Biochemist: What surface does this nanobody cover on its target, a MaoC-like domain-containing protein from Gammaproteobacteria?

The target sequence is: MSEQLCGQSDWFTISQEQINQFADVTKDHQYLHVDPERASKTPLGGTIAHGFLYLSLLPHLMLEALLEKIGQVTILNYGVNRLRFITPVRADSSIRLNWAVLSDQKKGEGRLLTIEVIIETQKGGKPAMMAEWLLYIVDE

The starting binder is: QLQLVESGGGLVQAGGSMRLSCAASGSVFMRKMGWHRQAPGKQRELVAAIFFGTTDYDDSVKGRFTISRDNTKNTVYLQMNSLKVEDTAVYYCARKEGIFSDPTYWGQGTQVTVSS

Here is the predicted structure of the unmutated complex.
């Protein structure tokens, strides 16, 4: 069967509160993320999420669905081959992850997955993010 | 091996409509897919492309042609309306390997002939 491993998450809303918490943890308080009054005066019209915030959401948006398809294995975040942030994500808007396994190759005692990921916004058009995400599967 | 198989071409009168289909042996989900055409003595040219939430059309076909896809059937379509004699060409389905500038795969092509 030539069925490709892929999936699409539910819509996930990134709140201003979540953005503020991410700013605190990462020490990135650029006004575009955390100051609605100043950000509203820019062409963006309001605050935006950190690109690394919605990159960091990939495990939450994907892992349950992935593990359901491949079994309950241990997965380690191995890296990213390519990553582009394309369109900004306004605070309190929703994103959705689309993912597809491009390759699954033996590596040492486990396997290395290369996963294409695209984050879209509800308004459509160009995506917010595109990446090739690498996961190492510790498999018996 | 990835295979792209076009169908739906043939002879049609000017002003008519035709739908081309491209069946892929692999997933079209999240893939850059497109239709190109080549008239006799001319270079192959892009007609329409679809990538996730965006479409792109050559100016000569805007408003007349619509590209779409069905992820469950791994099939891409080109709906061609208001056909003109100058639309006569071999139409090729194309697929990029990945989302970041990978090699293009081509089908064998299907002939579309528009008679006046």
């Amino acid at each position: 069967m030539s069925e490709q491993l892929c999936g699409q998450s539910d819509w996930f809303t990134i709140s201003q509160e979540q953005i503020n918490q991410f700013a605190d943890v990462t020490k990135d308080h650029q006004y575009l993320h955390v100051d609605p009054e100043r950000a509203s005066k820019t062409p963006l019209g309001g605050t935006i999420a950190h690109g690394f915030l919605y990159l960091s959401l990939l495990p939450h948006l994907m892992l349950e669905a992935l593990l359901e398809k491949i079994g309950q294995v241990t997965i380690l975040n191995y890296g990213v081959n390519r990553l582009r942030f394309i369109t900004p994500v306004r605070a309190d808007s929703s994103i959705r992850l689309n993912w597809a396994v491009l390759s699954d190759q033996k590596k040492g005692e486990g396997r290395l997955l290369t996963i294409e990921v695209i984050i879209e916004t509800q308004k459509g058009g160009k995506p917010a993010m595109m990446a090739e995400w690498l996961l190492y599967i510790v498999d018996e | 091996q990835l295979q792209l198989v076009e169908s739906g071409g043939g002879l049609v009168q000017a002003g008519g409509s035709m739908r081309l289909s491209c069946a892929a042996s692999g997933s079209v989900f999240m893939r850059k897919m497109g239709w190109h055409r080549q008239a006799p003595g001319k270079q192959r040219e892009l007609v329409a492309a679809i990538f996730f939430g965006t479409t792109d059309y050559d100016d000569s076909v805007k408003g007349r042609f619509t590209i779409s896809r069905d992820n469950t059937k791994n099939t891409v379509y080109l709906q061609m309306n208001s056909l003109k004699v100058e639309d006569t060409a071999v139409y090729y389905c194309a697929r990029k390997e990945g989302i970041f500038s990978d090699p293009t795969y081509w089908g064998q092509g299907t002939q579309v002939t528009v008679s006046s």

Structural biologist: It covers mostly strands, where hydrophobic and charged side chains mix, plus an adjoining loop. All structures and binding outcomes here are computer predictions, not measurements. Numbering runs sequentially along each chain, without an antibody scheme.

Biochemist: Take the starting binder as the working design. What about F to Y at position 29 with R to G at position 31, in CDR1?

Structural biologist: F29 rests against target C6 and N98, and R31 forms a salt bridge with target E116. Predicted binding is greatly reduced, with no reliable placement of the binder. Losing the charge pair may explain it, though the added hydroxyl could contribute.

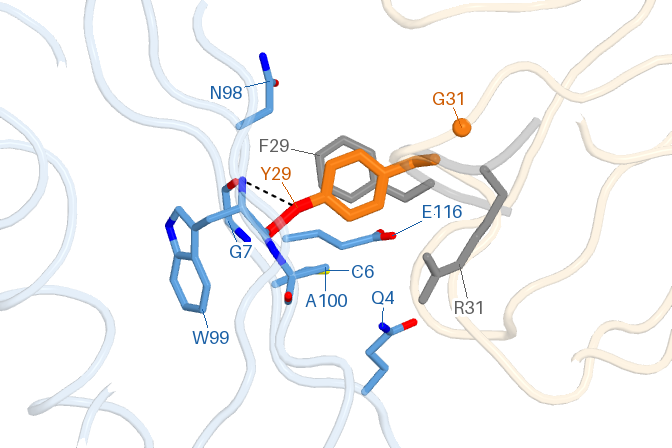
F to Y at position 29 and R to G at position 31 near target C6, N98 and E116, with old side chains gray, new ones orange and target residues blue. These views use one predicted model apiece and draw its polar contacts as dashes; the text counts only contacts that most of the models share.

Biochemist: And F to H at position 52 in CDR2, with F to E at position 100 in CDR3?

Structural biologist: F52 touches target N98, I118 and E120. F100 lies against target R82, M130, A131 and E132, with a backbone hydrogen bond to R82. Predicted binding is sharply reduced, and no dependable pose emerges. Both polar replacements probably cover hydrophobic surface poorly.

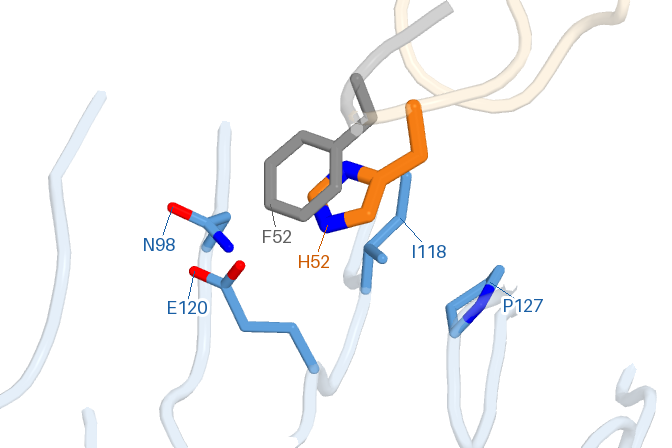
F to H at position 52, beside target N98, I118 and E120.

Biochemist: How about M to F at position 30 with R to K at position 31?

Structural biologist: M30 nestles among target N98, W99, A100, E116, V117 and I118, while R31 pairs with that same E116. This variant has much reduced predicted binding and an uncertain pose. A rigid ring may not fit where methionine bends, and lysine keeps the charge but shortens the reach.

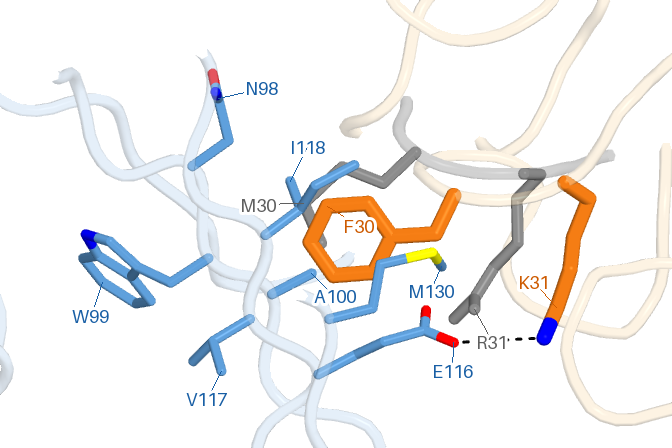
M to F at position 30 and R to K at position 31, near target W99, E116 and I118.

Biochemist: What follows from F to I at position 29 and M to I at position 30?

Structural biologist: F29 contacts target C6 and N98, and M30 spans the target strands carrying W99 and V117. Predicted binding is greatly reduced, leaving no trustworthy contacts. Isoleucine branches near the backbone, so shape may matter beyond hydrophobicity.

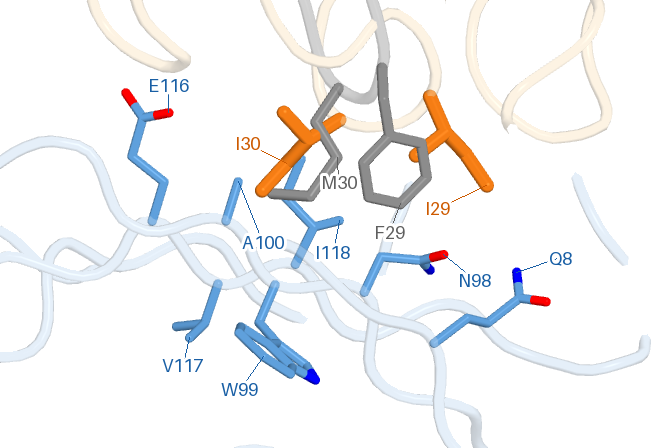
F to I at position 29 and M to I at position 30, near target N98, W99 and V117.

Biochemist: In CDR3, what about I to V at position 99 and F to L at position 100?

Structural biologist: I99 touches target E116, I118 and M130, with a backbone hydrogen bond to E116. F100 covers target R82 and M130 through E132. Predicted binding is strongly reduced, without a settled pose. Both side chains shrink, perhaps leaving the surface around target M130 underfilled.

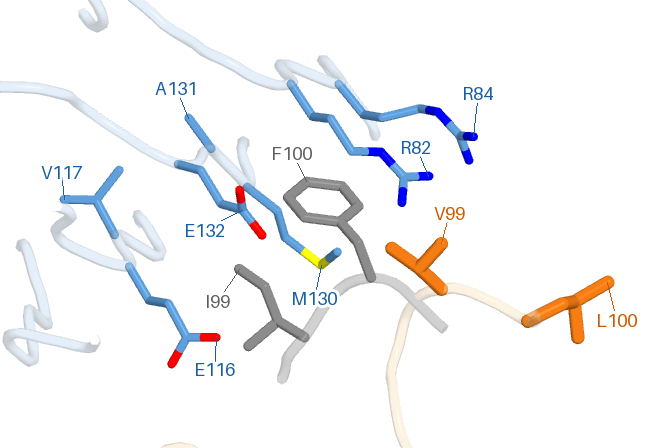
I to V at position 99 and F to L at position 100, overlaid on the earlier pose near target R82, E116 and M130.

Biochemist: Suppose we combine M to L at position 30 with R to Q at position 31?

Structural biologist: M30 sits between the target strands bearing N98 and I118, and R31 bridges to target E116. Predicted binding is greatly reduced, and placement is unreliable. Glutamine lacks the charge and leucine adds a branch; either could be responsible.

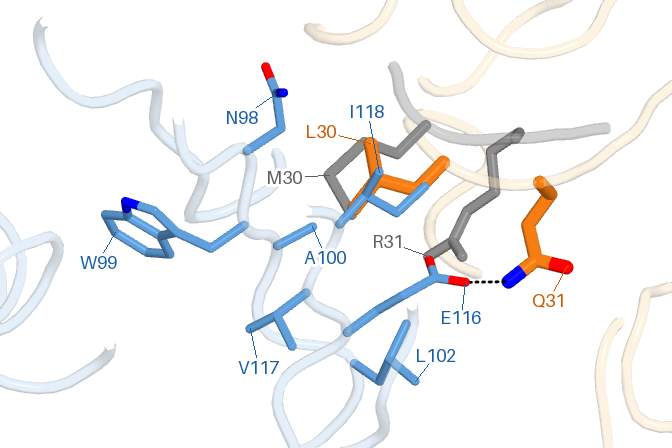
M to L at position 30 and R to Q at position 31, near target N98, E116 and I118.

Biochemist: And R to D at position 31 with F to M at position 52?

Structural biologist: R31 pairs with target E116, while F52 covers target N98, I118 and E120. The result is much reduced predicted binding, with no convincing pose. Aspartate may repel the glutamate, and methionine lacks the ring's flat face.

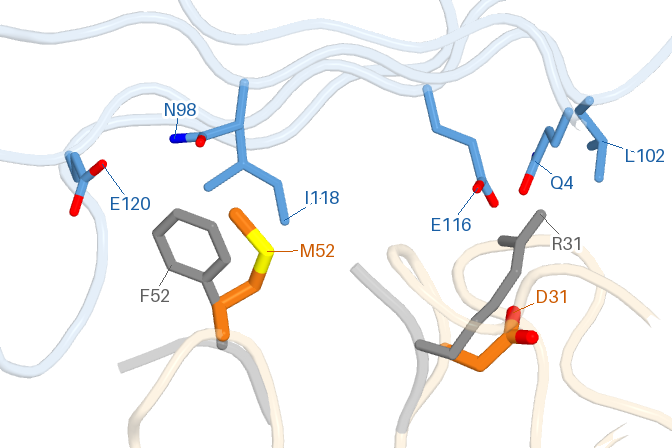
R to D at position 31 and F to M at position 52, overlaid on the earlier pose near target E116, I118 and E120.

Biochemist: What about S to Y at position 27 and I to Y at position 99?

Structural biologist: S27, in CDR1, touches target Q4, and I99 meets target E116, I118 and M130. Predicted binding is essentially unchanged, so the working design stays.

The pose shifts, however. Y27 touches target Q4, A100 and L102 and hydrogen bonds to E116. Y99 reaches target I86, K126, P127 and M130, with a backbone hydrogen bond to R84. Binder D102 gains a salt bridge to target R82, but binder F51 leaves target M130, and binder F100 trades target A131 and E132 for L83. Gains and losses plausibly cancel.

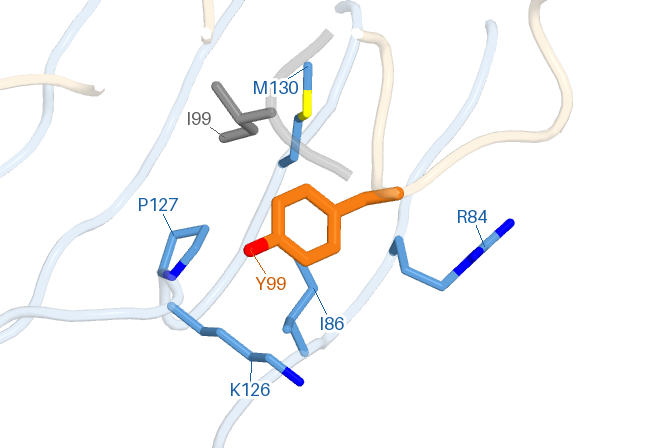
I to Y at position 99 near target R84, I86 and M130, with the old binder overlaid on the new pose.

Biochemist: How do F to T at position 29 and T to D at position 54 fare?

Structural biologist: F29 leans on target C6 and N98, and T54, in CDR2, on target G125. Predicted binding is improved, and this variant becomes the working design. T29 only grazes target N98, while D54 lies against target K126 and forms a salt bridge with it. Binder F51 and F52 both gain target P127. A closer fit to that loop may help, but neither replacement is assessed alone.

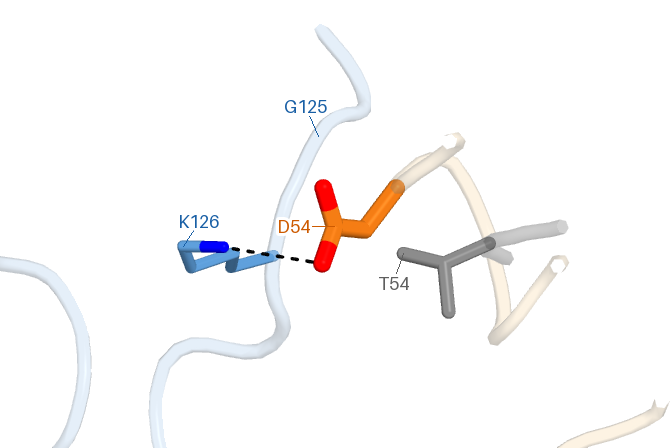
T to D at position 54, beside target G125 and K126.

Biochemist: From there, what about T to F at position 29 with D to N at position 54?

Structural biologist: T29 skims target N98, and D54 pairs with target K126. Predicted binding is reduced. F29 regains target C6, and N54 hydrogen bonds to the backbone of target G125. The salt bridge goes, along with both rings' contacts to target P127 and the backbone hydrogen bond between binder G53 and target G125. Those losses probably outweigh the gains.

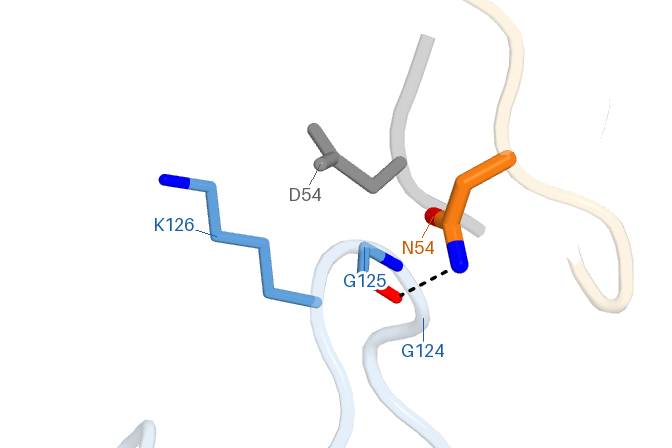
D to N at position 54, beside target G124, G125 and K126.

Biochemist: And R to W at position 31 with D to L at position 54?

Structural biologist: The old residues form salt bridges with target E116 and K126, respectively. Predicted binding is sharply reduced, and the pose is unresolved. Hydrophobic replacements would leave both target charges without these partners.

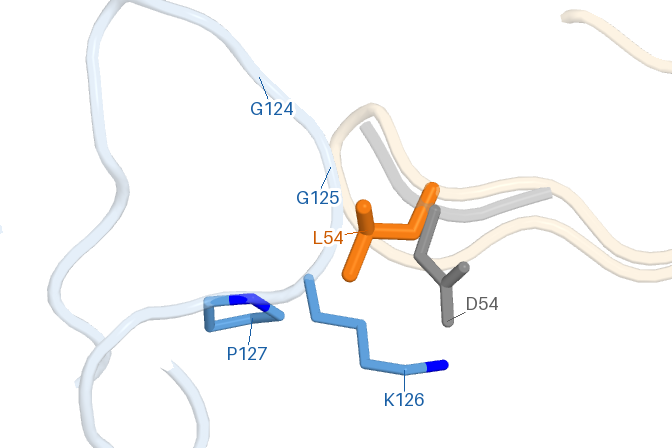
D to L at position 54, overlaid on the earlier pose near target G125, K126 and P127.

Biochemist: What happens with F to L at position 51 and D to N at position 54?

Structural biologist: F51, in CDR2, covers target I118, P127 and M130, while D54 engages target K126. Predicted binding is greatly reduced, with no credible pose. The earlier N54 variant suffers less, which suggests the lost ring matters, although that variant also differs at position 29.

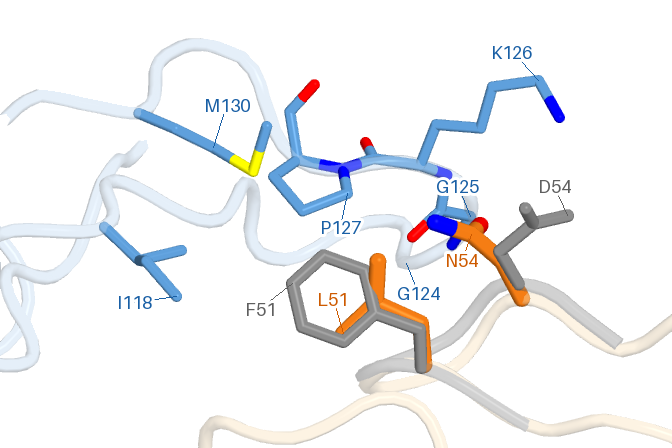
F to L at position 51 and D to N at position 54, overlaid on the earlier pose near target I118, K126 and M130.

Biochemist: What if F to L at position 51 comes with G to R at position 98?

Structural biologist: F51 rests on target I118, P127 and M130, and G98, in CDR3, just brushes target E116. Again predicted binding is greatly reduced and placement uncertain. Arginine might crowd the loop, but the leucine could account for the loss by itself.

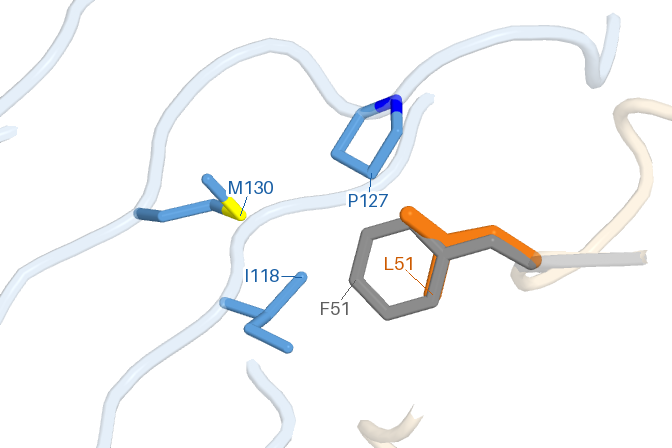
F to L at position 51, overlaid on the earlier pose near target I118, P127 and M130.

Biochemist: And R to Y at position 31 alongside F to L at position 51?

Structural biologist: R31 pairs with target E116, and F51 covers the hydrophobic patch around target I118. Predicted binding is strongly reduced, with no dependable contacts to inspect. Giving up both a charge pair and ring packing is a likely cause.

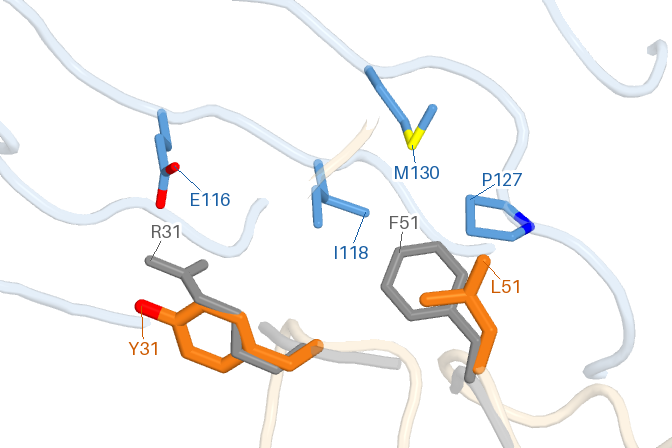
R to Y at position 31 and F to L at position 51, overlaid on the earlier pose near target E116, I118 and M130.

Biochemist: What about V to I at position 28 and P to R at position 103?

Structural biologist: Neither V28 in CDR1 nor P103 in CDR3 touches the target consistently. Predicted binding is improved, and both replacements enter the working design. The new residues make no lasting contact either, so contacts don't explain the gain. An effect on loop shape is possible.

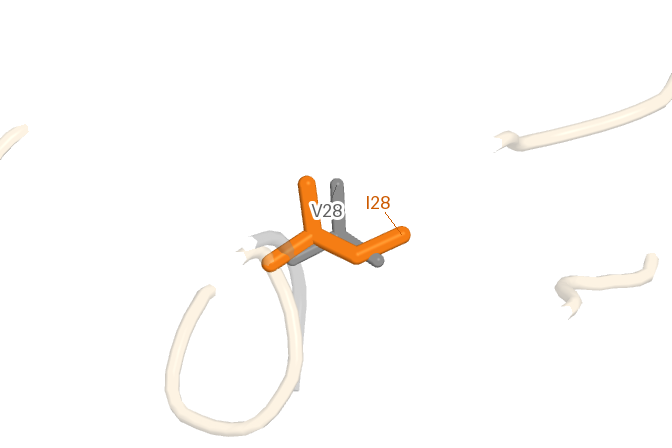
V to I at position 28, with no target residue close enough to show.

Biochemist: How about D to M at position 54 with F to H at position 100?

Structural biologist: In this working design, D54 touches target K126, and F100 touches target R82, R84, M130, A131 and E132. Predicted binding is greatly reduced, without a reliable pose. Methionine removes a charge near the lysine, and histidine may be too small or polar to stand in for phenylalanine.

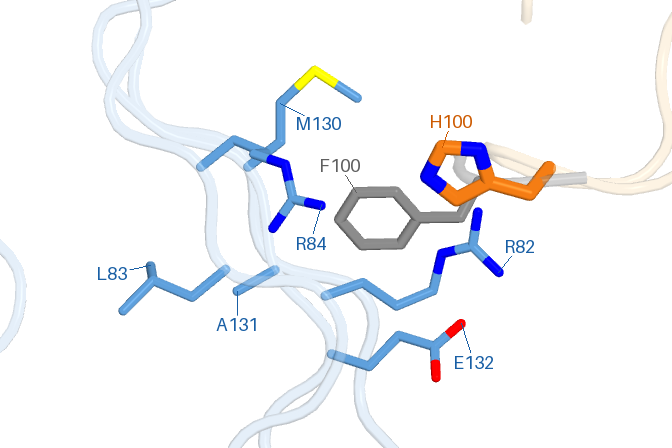
F to H at position 100, near target R82, M130 and E132.

Biochemist: And F to R at position 52 with G to A at position 98?

Structural biologist: F52 lies against target N98, I118, E120 and P127, and G98 grazes target E116. Predicted binding is sharply reduced. R52 keeps target N98 and I118 and forms a salt bridge with E120, while A98 brushes target L102 and E116. However, binder G53 loses its backbone bond to target G125, and binder I99 loses target A131. The new charge pair apparently cannot offset the disturbed fit.

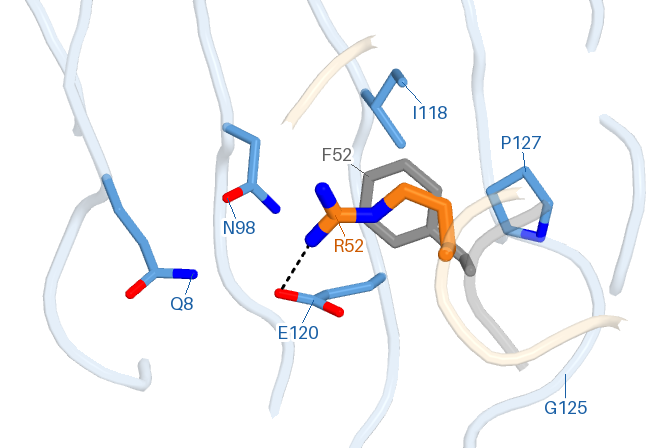
F to R at position 52, near target N98, I118 and E120.

Biochemist: What about R to D at position 31 with G to S at position 53?

Structural biologist: R31 bridges to target E116, and G53, in CDR2, bonds backbone to backbone with target G125. This variant's predicted binding is greatly reduced. S53 still hydrogen bonds to that backbone, but D31 has no stable partner. Binder M30 loses target A100, and binder F52 loses target P127. Charge reversal seems the likelier cause, though serine may contribute.

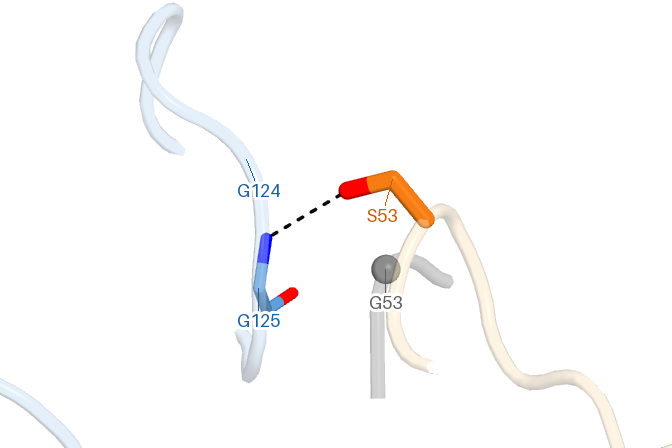
G to S at position 53, beside target G124 and G125.

Biochemist: Which design comes out best, and what does this target want?

Structural biologist: The best design is: QLQLVESGGGLVQAGGSMRLSCAASGSITMRKMGWHRQAPGKQRELVAAIFFGDTDYDDSVKGRFTISRDNTKNTVYLQMNSLKVEDTAVYYCARKEGIFSDRTYWGQGTQVTVSS

It carries V to I at position 28, F to T at position 29, T to D at position 54 and P to R at position 103. Predicted binding is greatly improved over the start, with moderate confidence in the modelled interface.

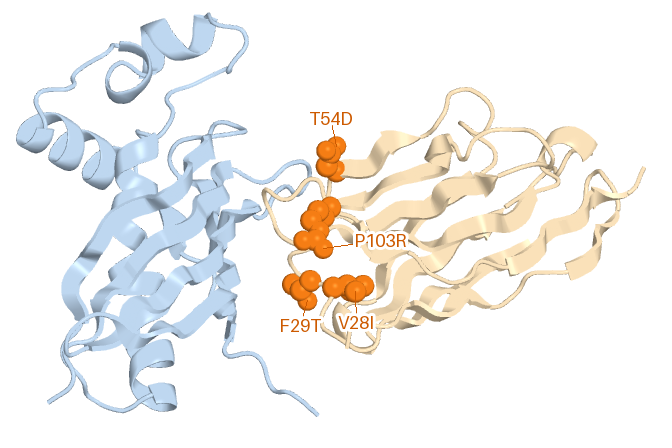
The whole final complex, with the target pale blue, the binder pale orange and side chains that differ from the start as orange spheres.

The predictions favor a flexible methionine at binder position 30, lying across the target strands, and arginine at 31, opposite target E116. They favor phenylalanines at 51, 52 and 100, covering the surface around target I118, P127 and M130. Binder I99 adds to that packing, although tyrosine is tolerated there together with Y27 in a shifted pose. At the target loop, they favor binder G53 for its backbone bond to target G125, and binder D54 beside target K126, though the final model shows contact there without a salt bridge. Binder position 29 needs no ring.

They argue against removing or reversing the charge at 31, putting branched or aromatic residues at 30, and swapping the three phenylalanines for aliphatic or polar side chains. Because the replacements all come in pairs, each single-position preference remains an inference.